Reshaping a helical minibinder against an Arthrobacter Hpt domain

A phenylalanine on one of the target's helices, surrounded by both greasy and charged neighbours, is the landmark of this site. The target is the Hpt domain-containing protein from Arthrobacter rhizosphaerae, and the binder is a 68-residue miniprotein that meets it with two helices. All structures and outcomes here come from prediction, with nothing measured at the bench.

Target sequence: MAGIEPVLDGSCFRILAYELDGESIALRFITEFRNLLPSRMNRIQRAVGDQDLAAAMDAVLSLASSASMVGGLQVAHQCRTIGHAVKISDFVTAQRASLVLEGQTQALANELTAMLDARGCRFGGCSA

Starting binder: SIEEDVEFAEKLLRFLERKMDEFYEIAKKNPGDEELEMALKWYLDGIMEIVEAVLKKLLKEYIKEAKQ

In silico complex, binder last:
């Protein structure tokens, strides 16, 4: 088993639930995180494309933090890779890593959706 | 529901307050460490993004209820 990080580390849910003092609160946190992934990805792509070091650092490392909290370890790792490249002004590497990150965020969103569906989570106004 | 969103926001803000207190103590032990300060900021940013999303949903829910 080569040191390949999982798309979603399910053990992070228990840690998050402990820190947030409730499983339902942790599931809601995860739901909101998933819903934000497309906008976070767009923010990273724009900042890296603009070669804006400060904006890119803010965008990637804030996502790395919240991804780690929800168990998105591939996303978190890739965000840190982008952050390192940005810090040394290697925007060619940052842009390549952003393309990889895009696929990783899609995979994470799919796995978070499956996790939430398996737990019967419903957020929003589906019922009267 | 509005009640569920308020409860979630309240609990998340209490969690954020606990983290800010922890980070204050860490910052006191490491004065002038700009790299540490930025790492703590990015951690809090990750939480704040979720809070902002919920508050925006609350505003939309209040407006929708006012129209009914």
């Amino acid at each position: 088993m080569a040191g390949i990080e999982p798309v979603l580390d399910g053990s992070c849910f228990r840690i998050l639930a402990y820190e947030l003092d409730g499983e339902s609160i942790a599931l809601r946190f995860i739901t909101e995180f998933r819903n934000l992934l497309p906008s976070r990805m767009n923010r990273i792509q724009r900042a890296v494309g603009d070669q804006d070091l400060a904006a890119a650092m803010d965008a990637v490392l804030s996502l790395a933090s919240s991804a780690s909290m929800v168990g998105g370890l591939q996303v978190a790792h890739q965000c840190r890779t982008i952050g390192h490249a940005v810090k040394i002004s290697d925007f060619v590497t940052a842009q390549r890593a952003s393309l990889v990150l895009e696929g990783q965020t899609q995979a994470l969103a799919n796995e978070l959706t499956a996790m939430l569906d398996a737990r019967g989570c419903r957020f929003g106004g589906c019922s009267a | 529901s509005i009640e569920e969103d308020v409860e979630f926001a309240e609990k998340l803000l209490r969690f954020l307050e606990r983290k800010m207190d922890e980070f204050y103590e860490i910052a006191k032990k490491n004065p002038g460490d700009e790299e540490l300060e930025m790492a703590l900021k990015w951690y809090l940013d990750g939480i704040m993004e979720i809070v902002e999303a919920v508050l925006k949903k609350l505003l939309k829910e209040y407006i929708k209820e006012a129209k009914q």

That phenylalanine is the target's F29, initially touched by binder F8 and L12 on helix 1 and I50 on helix 2. Target R28, E32, R40 and R43 offer salt bridges nearby. Each round makes a substitution in the binder and compares it with the reference, the best design so far.

The first round, F8E, gives a binder predicted to be tighter than the starting design. On helix 1, the phenylalanine lies against target I25, R28 and F29. The glutamate leaves F29, hydrogen bonds to S24 and the I25 backbone, and forms a salt bridge with R28, while binder L12 shifts from F29 to I25. An acid suits this polar edge, though shedding the bulky ring may be what really helps. F8E is carried forward as the new reference.

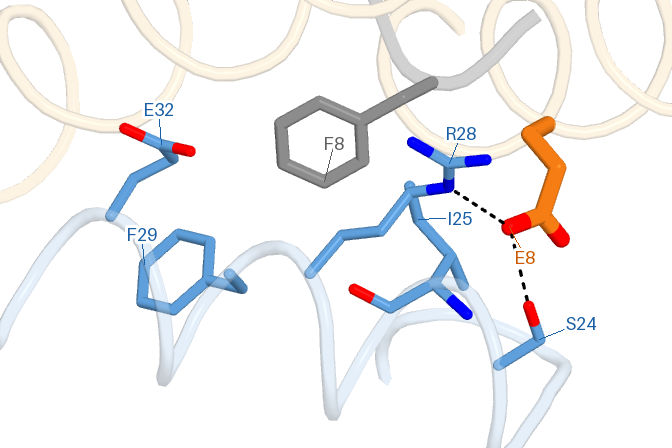
F8E beside target S24, I25, R28 and F29, with the old side chain gray, the new one orange and the target's residues blue. Only one of the repeated predictions is pictured each time, with dashes for its possible hydrogen bonds; the discussion ignores those that don't recur across predictions.

With I50Y in place, the target is engaged far less well in the model. The isoleucine, on helix 2, nestles against target F29, E32 and F33. Tyrosine keeps these partners, reaches L36 and S66, and hydrogen bonds to R40 and S66. I suspect the ring is too large for the space, and the added bonds cannot pay for fitting it in.

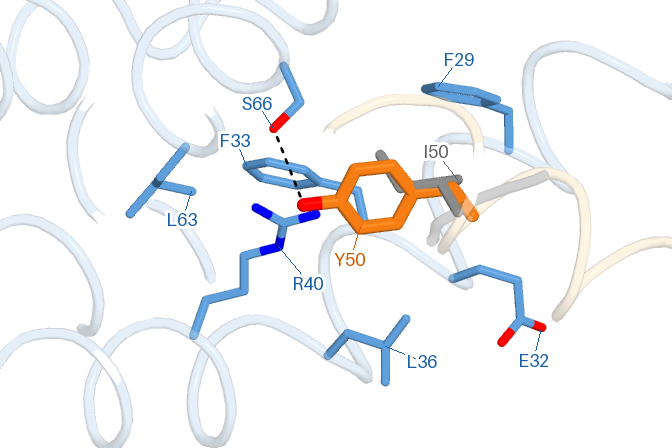
I50Y among target F29, E32, F33, L36, R40 and S66.

For the F15E variant, predicted binding is much weaker. Either side chain at this helix 1 position rests on target E19 and L20, but with glutamate, binder R18 loses its hydrogen bond to the E19 backbone and K11 leaves D21. The likely trouble is replacing a hydrophobic cover for L20 with a charge, here a negative one near two target acids.

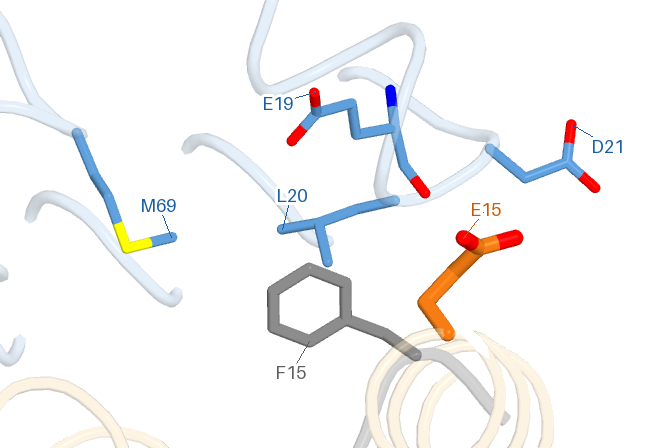
F15E with target E19, L20, D21 and M69.

A9V is probably indistinguishable from the reference in affinity. Neither alanine nor valine at this helix 1 position keeps any consistent contact with the target, so the extra methyl groups seem to have nothing to offer. The alanine stays.

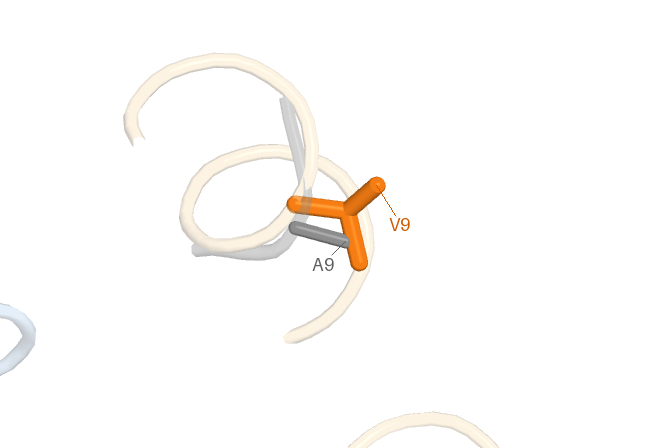
A9V, with no target residue near enough to draw.

Once L12N is made, the modelled grip on the target weakens. The helix 1 leucine sits against target I25, whereas asparagine only grazes L20, I25 and F29. Binder K11 gains a salt bridge to D21, but E8 loses its hydrogen bond to S24. A polar amide is presumably a poor substitute for leucine among these greasy side chains.

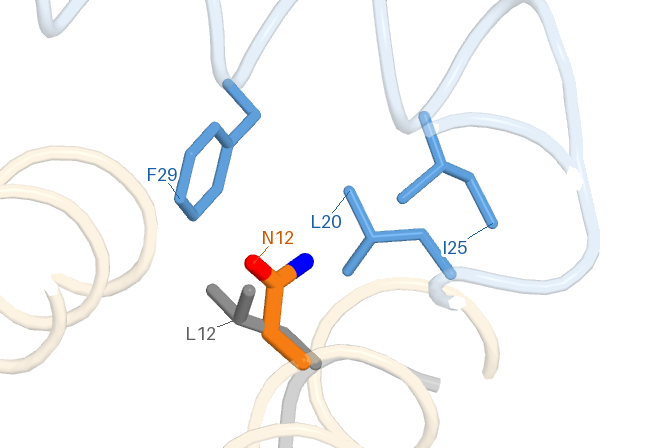
L12N near target L20, I25 and F29.

The I50W variant is expected to bind far worse. Where isoleucine fits against target F29, E32 and F33, tryptophan yields no reliable placement, so there are no new contacts to interpret. Together with the tyrosine result, this suggests a tight size limit at position 50.

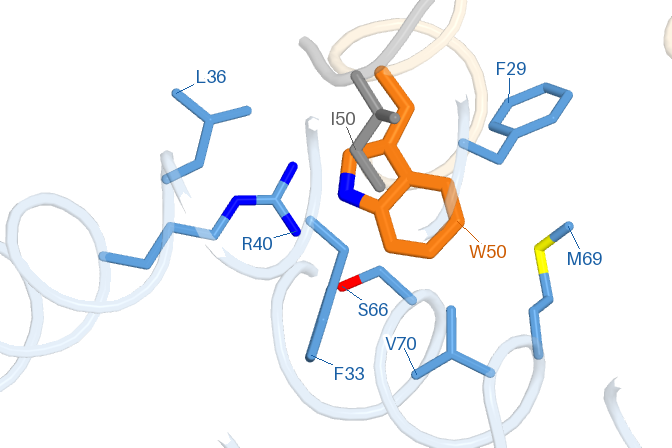
I50W in an uncertain placement near target F29, F33, L36, R40, S66 and M69.

E8D likely binds about as tightly as the reference. The shorter acid retains the hydrogen bond to target S24, the contact with I25 and the salt bridge to R28, while giving up the bond to the I25 backbone. That bond appears dispensable, and the glutamate is kept.

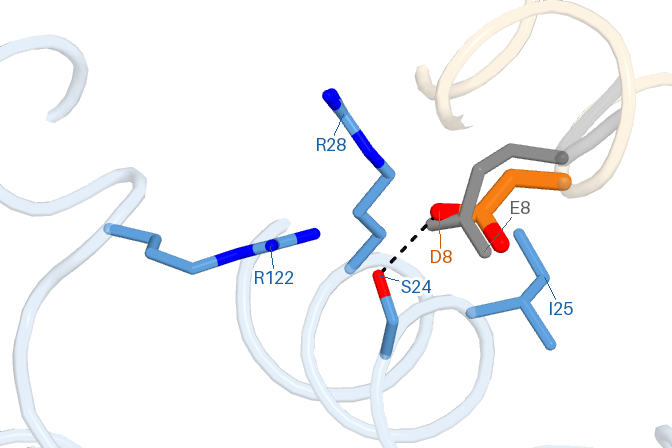
E8D next to target S24, I25 and R28.

With V54Y, predicted engagement falls sharply. Valine and tyrosine both lie against target R28 and E32 from helix 2, so the ring finds no new partner. Around it, binder I50 and A53 lose touch with E32, A53 moves to L36, and L58 parts from R28. It looks as though the larger side chain props this stretch of helix away from the target.

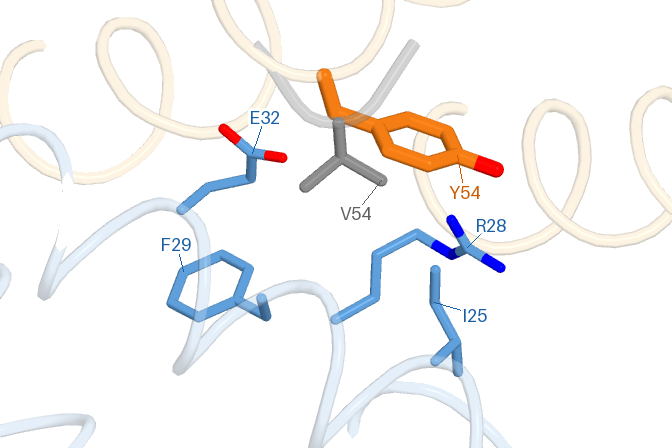
V54Y facing target I25, R28, F29 and E32.

For L12F, the computed interface is far weaker. Phenylalanine extends the leucine's contact with target I25 to L20, R28 and F29, but other parts of the binder give way: E8 loses S24 as a hydrogen-bond partner, I50 leaves E32 and L58 leaves R28. My reading is that the ring is suitably hydrophobic but too bulky, and unsettles both helices.

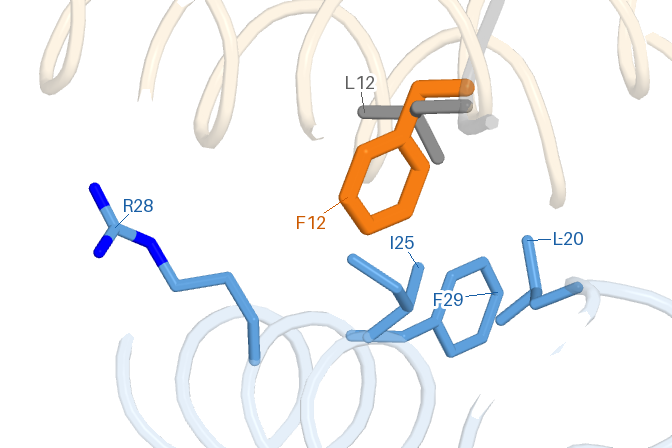
L12F against target L20, I25, R28 and F29.

A53I probably makes no real difference to affinity. The alanine on helix 2 touches target E32, and isoleucine adds L36, while binder I50 loses its own contact with E32. There seems to be room for a larger aliphatic group here, but no net reward, and the reference stands.

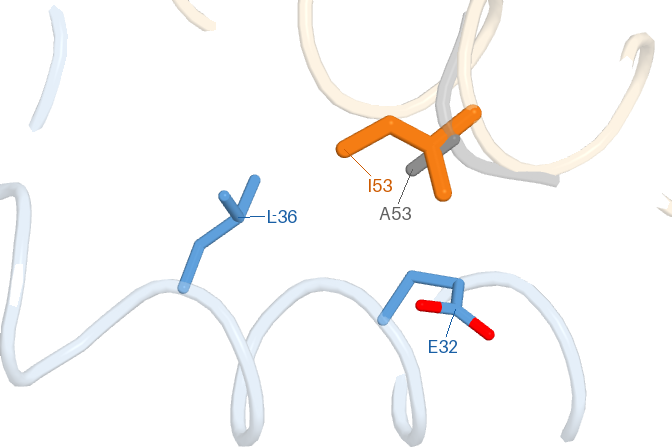
A53I alongside target E32 and L36.

With M38F in place, the target is modelled as held about as well as before. The helix 2 methionine only brushes target D58, and phenylalanine has no persistent contact at all. Elsewhere, binder E35 picks up a salt bridge to K87 and I50 loses contact with E32. Position 38 looks peripheral, and the substitution is set aside.

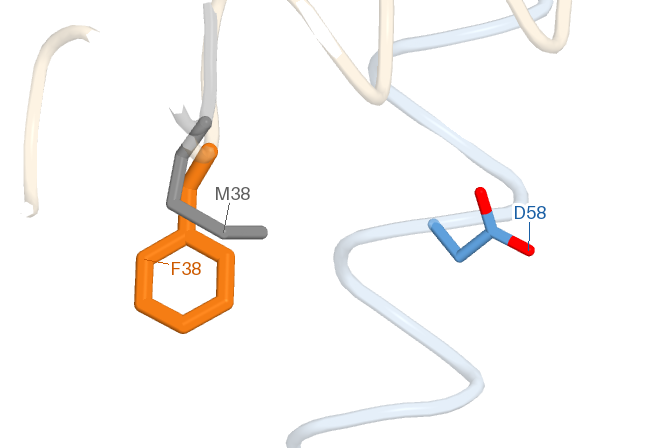
M38F in the vicinity of target D58.

The F15R variant shows a large drop in predicted binding. In place of the ring's contacts with target E19 and L20, arginine hydrogen bonds to the E19 backbone, lies along L20 and D21, and forms a salt bridge with D21. Meanwhile binder K11 loses its hold on D21, and E8 no longer rests against I25. Since both charges fare badly at position 15, the loss of the hydrophobic ring is the simplest shared explanation.

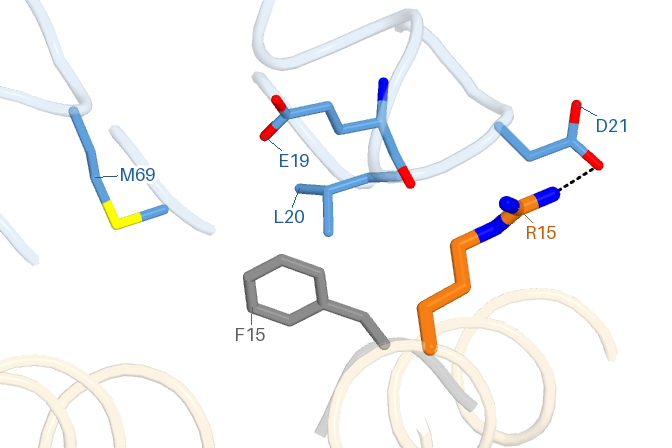
F15R with target E19, L20, D21 and M69.

E8L is predicted to be on a par with the reference. Leucine leans on target I25 and R28 without any of the glutamate's hydrogen bonds or its salt bridge. So those polar contacts are apparently replaceable. Glutamate, aspartate and leucine all serve, which suggests that the earlier gain came largely from removing the aromatic ring. E8 remains.

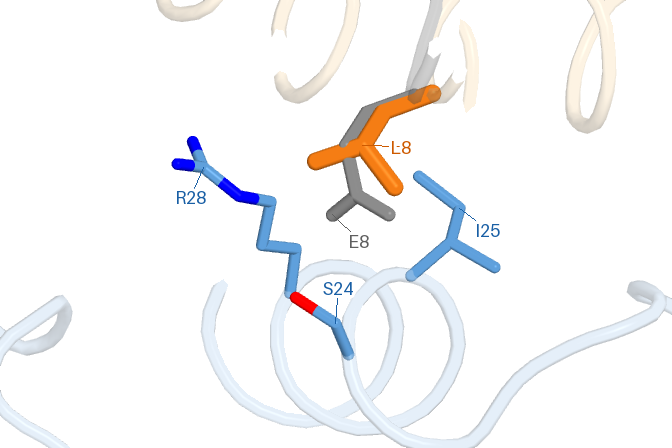
E8L beside target S24, I25 and R28.

With L58E, the modelled hold on the target is much poorer. The leucine, late in helix 2, lies against target R28. Glutamate turns that contact into a salt bridge, and binder E35 also pairs with K87. These contacts do not account for the loss on their own. Perhaps leucine shields the aliphatic stem of R28, which is worth more than another acid for an arginine already paired with binder E8.

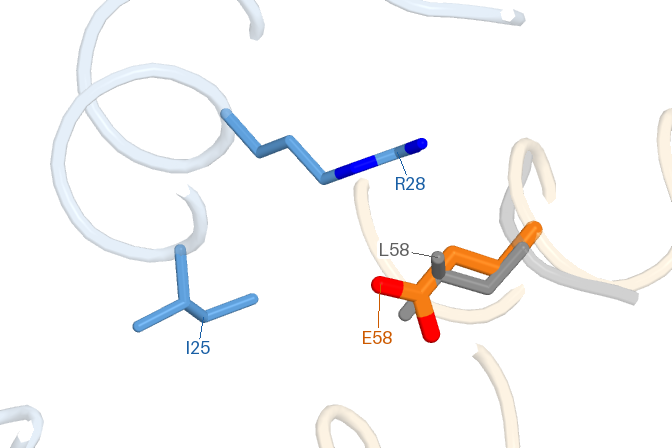
L58E near target I25 and R28.

For the Y43M variant, the interface is predicted to bind better. The helix 2 tyrosine touches target S65, while methionine contacts both L61 and S65 and comes with a backbone hydrogen bond to S65. Binder W42 also gains a backbone hydrogen bond to S62, and E35 a salt bridge to K87. A slimmer, flexible side chain plausibly lets this part of the helix settle closer. Y43M joins F8E in the reference.

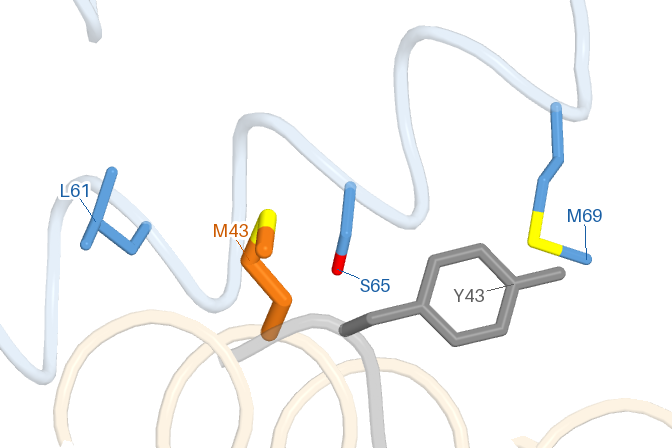
Y43M with target L61, S65 and M69.

L12F, now made on the F8E+Y43M reference, is probably the looser binder. The ring again spreads from the leucine's partner, target I25, onto L20, R28 and F29. Binder K11 gains a salt bridge to D21, but E8 loses its hydrogen bonds to S24 and the I25 backbone. The penalty is milder than before, though crowding remains a reasonable explanation, and the leucine stays.

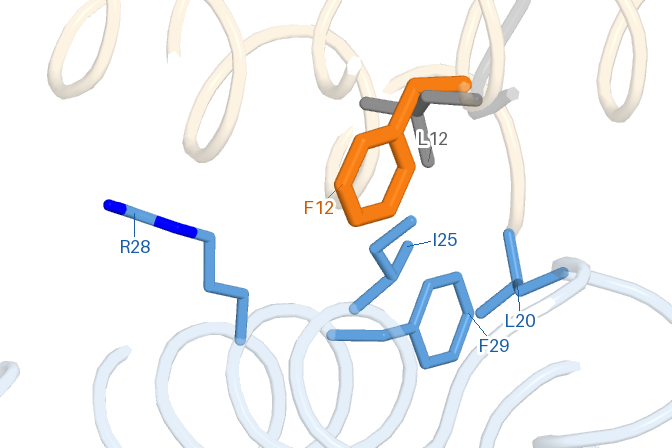
L12F in the Y43M background, against target L20, I25, R28 and F29.

The best design overall is F8E+Y43M. It is predicted to bind far better than the starting design, with a confidently modelled interface.

Final binder: SIEEDVEEAEKLLRFLERKMDEFYEIAKKNPGDEELEMALKWMLDGIMEIVEAVLKKLLKEYIKEAKQ

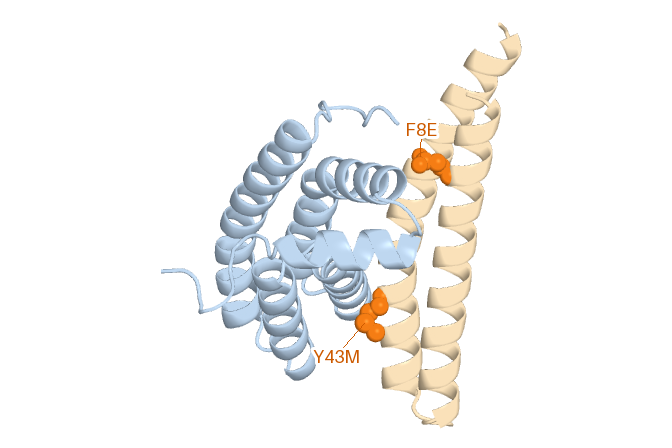
The whole final complex, with the target pale blue, the binder pale orange and the substituted side chains E8 and M43 as orange spheres.

What the predictions favor against this target is hydrophobic side chains of the right size. On binder helix 1, that means F15 over target L20 and M69, and L12 against I25, with a non-aromatic residue such as glutamate, aspartate or leucine at position 8. On helix 2, they favor a compact I50 against target F29 and F33, a small V54 by R28 and E32, L58 on R28, and methionine at 43 against L61 and S65. Binder W42 on target M57 and L61, I47 on M69, and the salt bridges of E49 with R40 and R43 and of K57 with E32 also feature in the final model, but are untested by substitution. Binder positions 9, 38 and 53 tolerate the changes tried.

The predictions argue against aromatic rings at binder positions 8, 12, 50 and 54, a polar amide at 12, either charge at 15, and an acid at 58. In these models, extra hydrogen bonds or salt bridges do not make up for spoiling a close hydrophobic fit.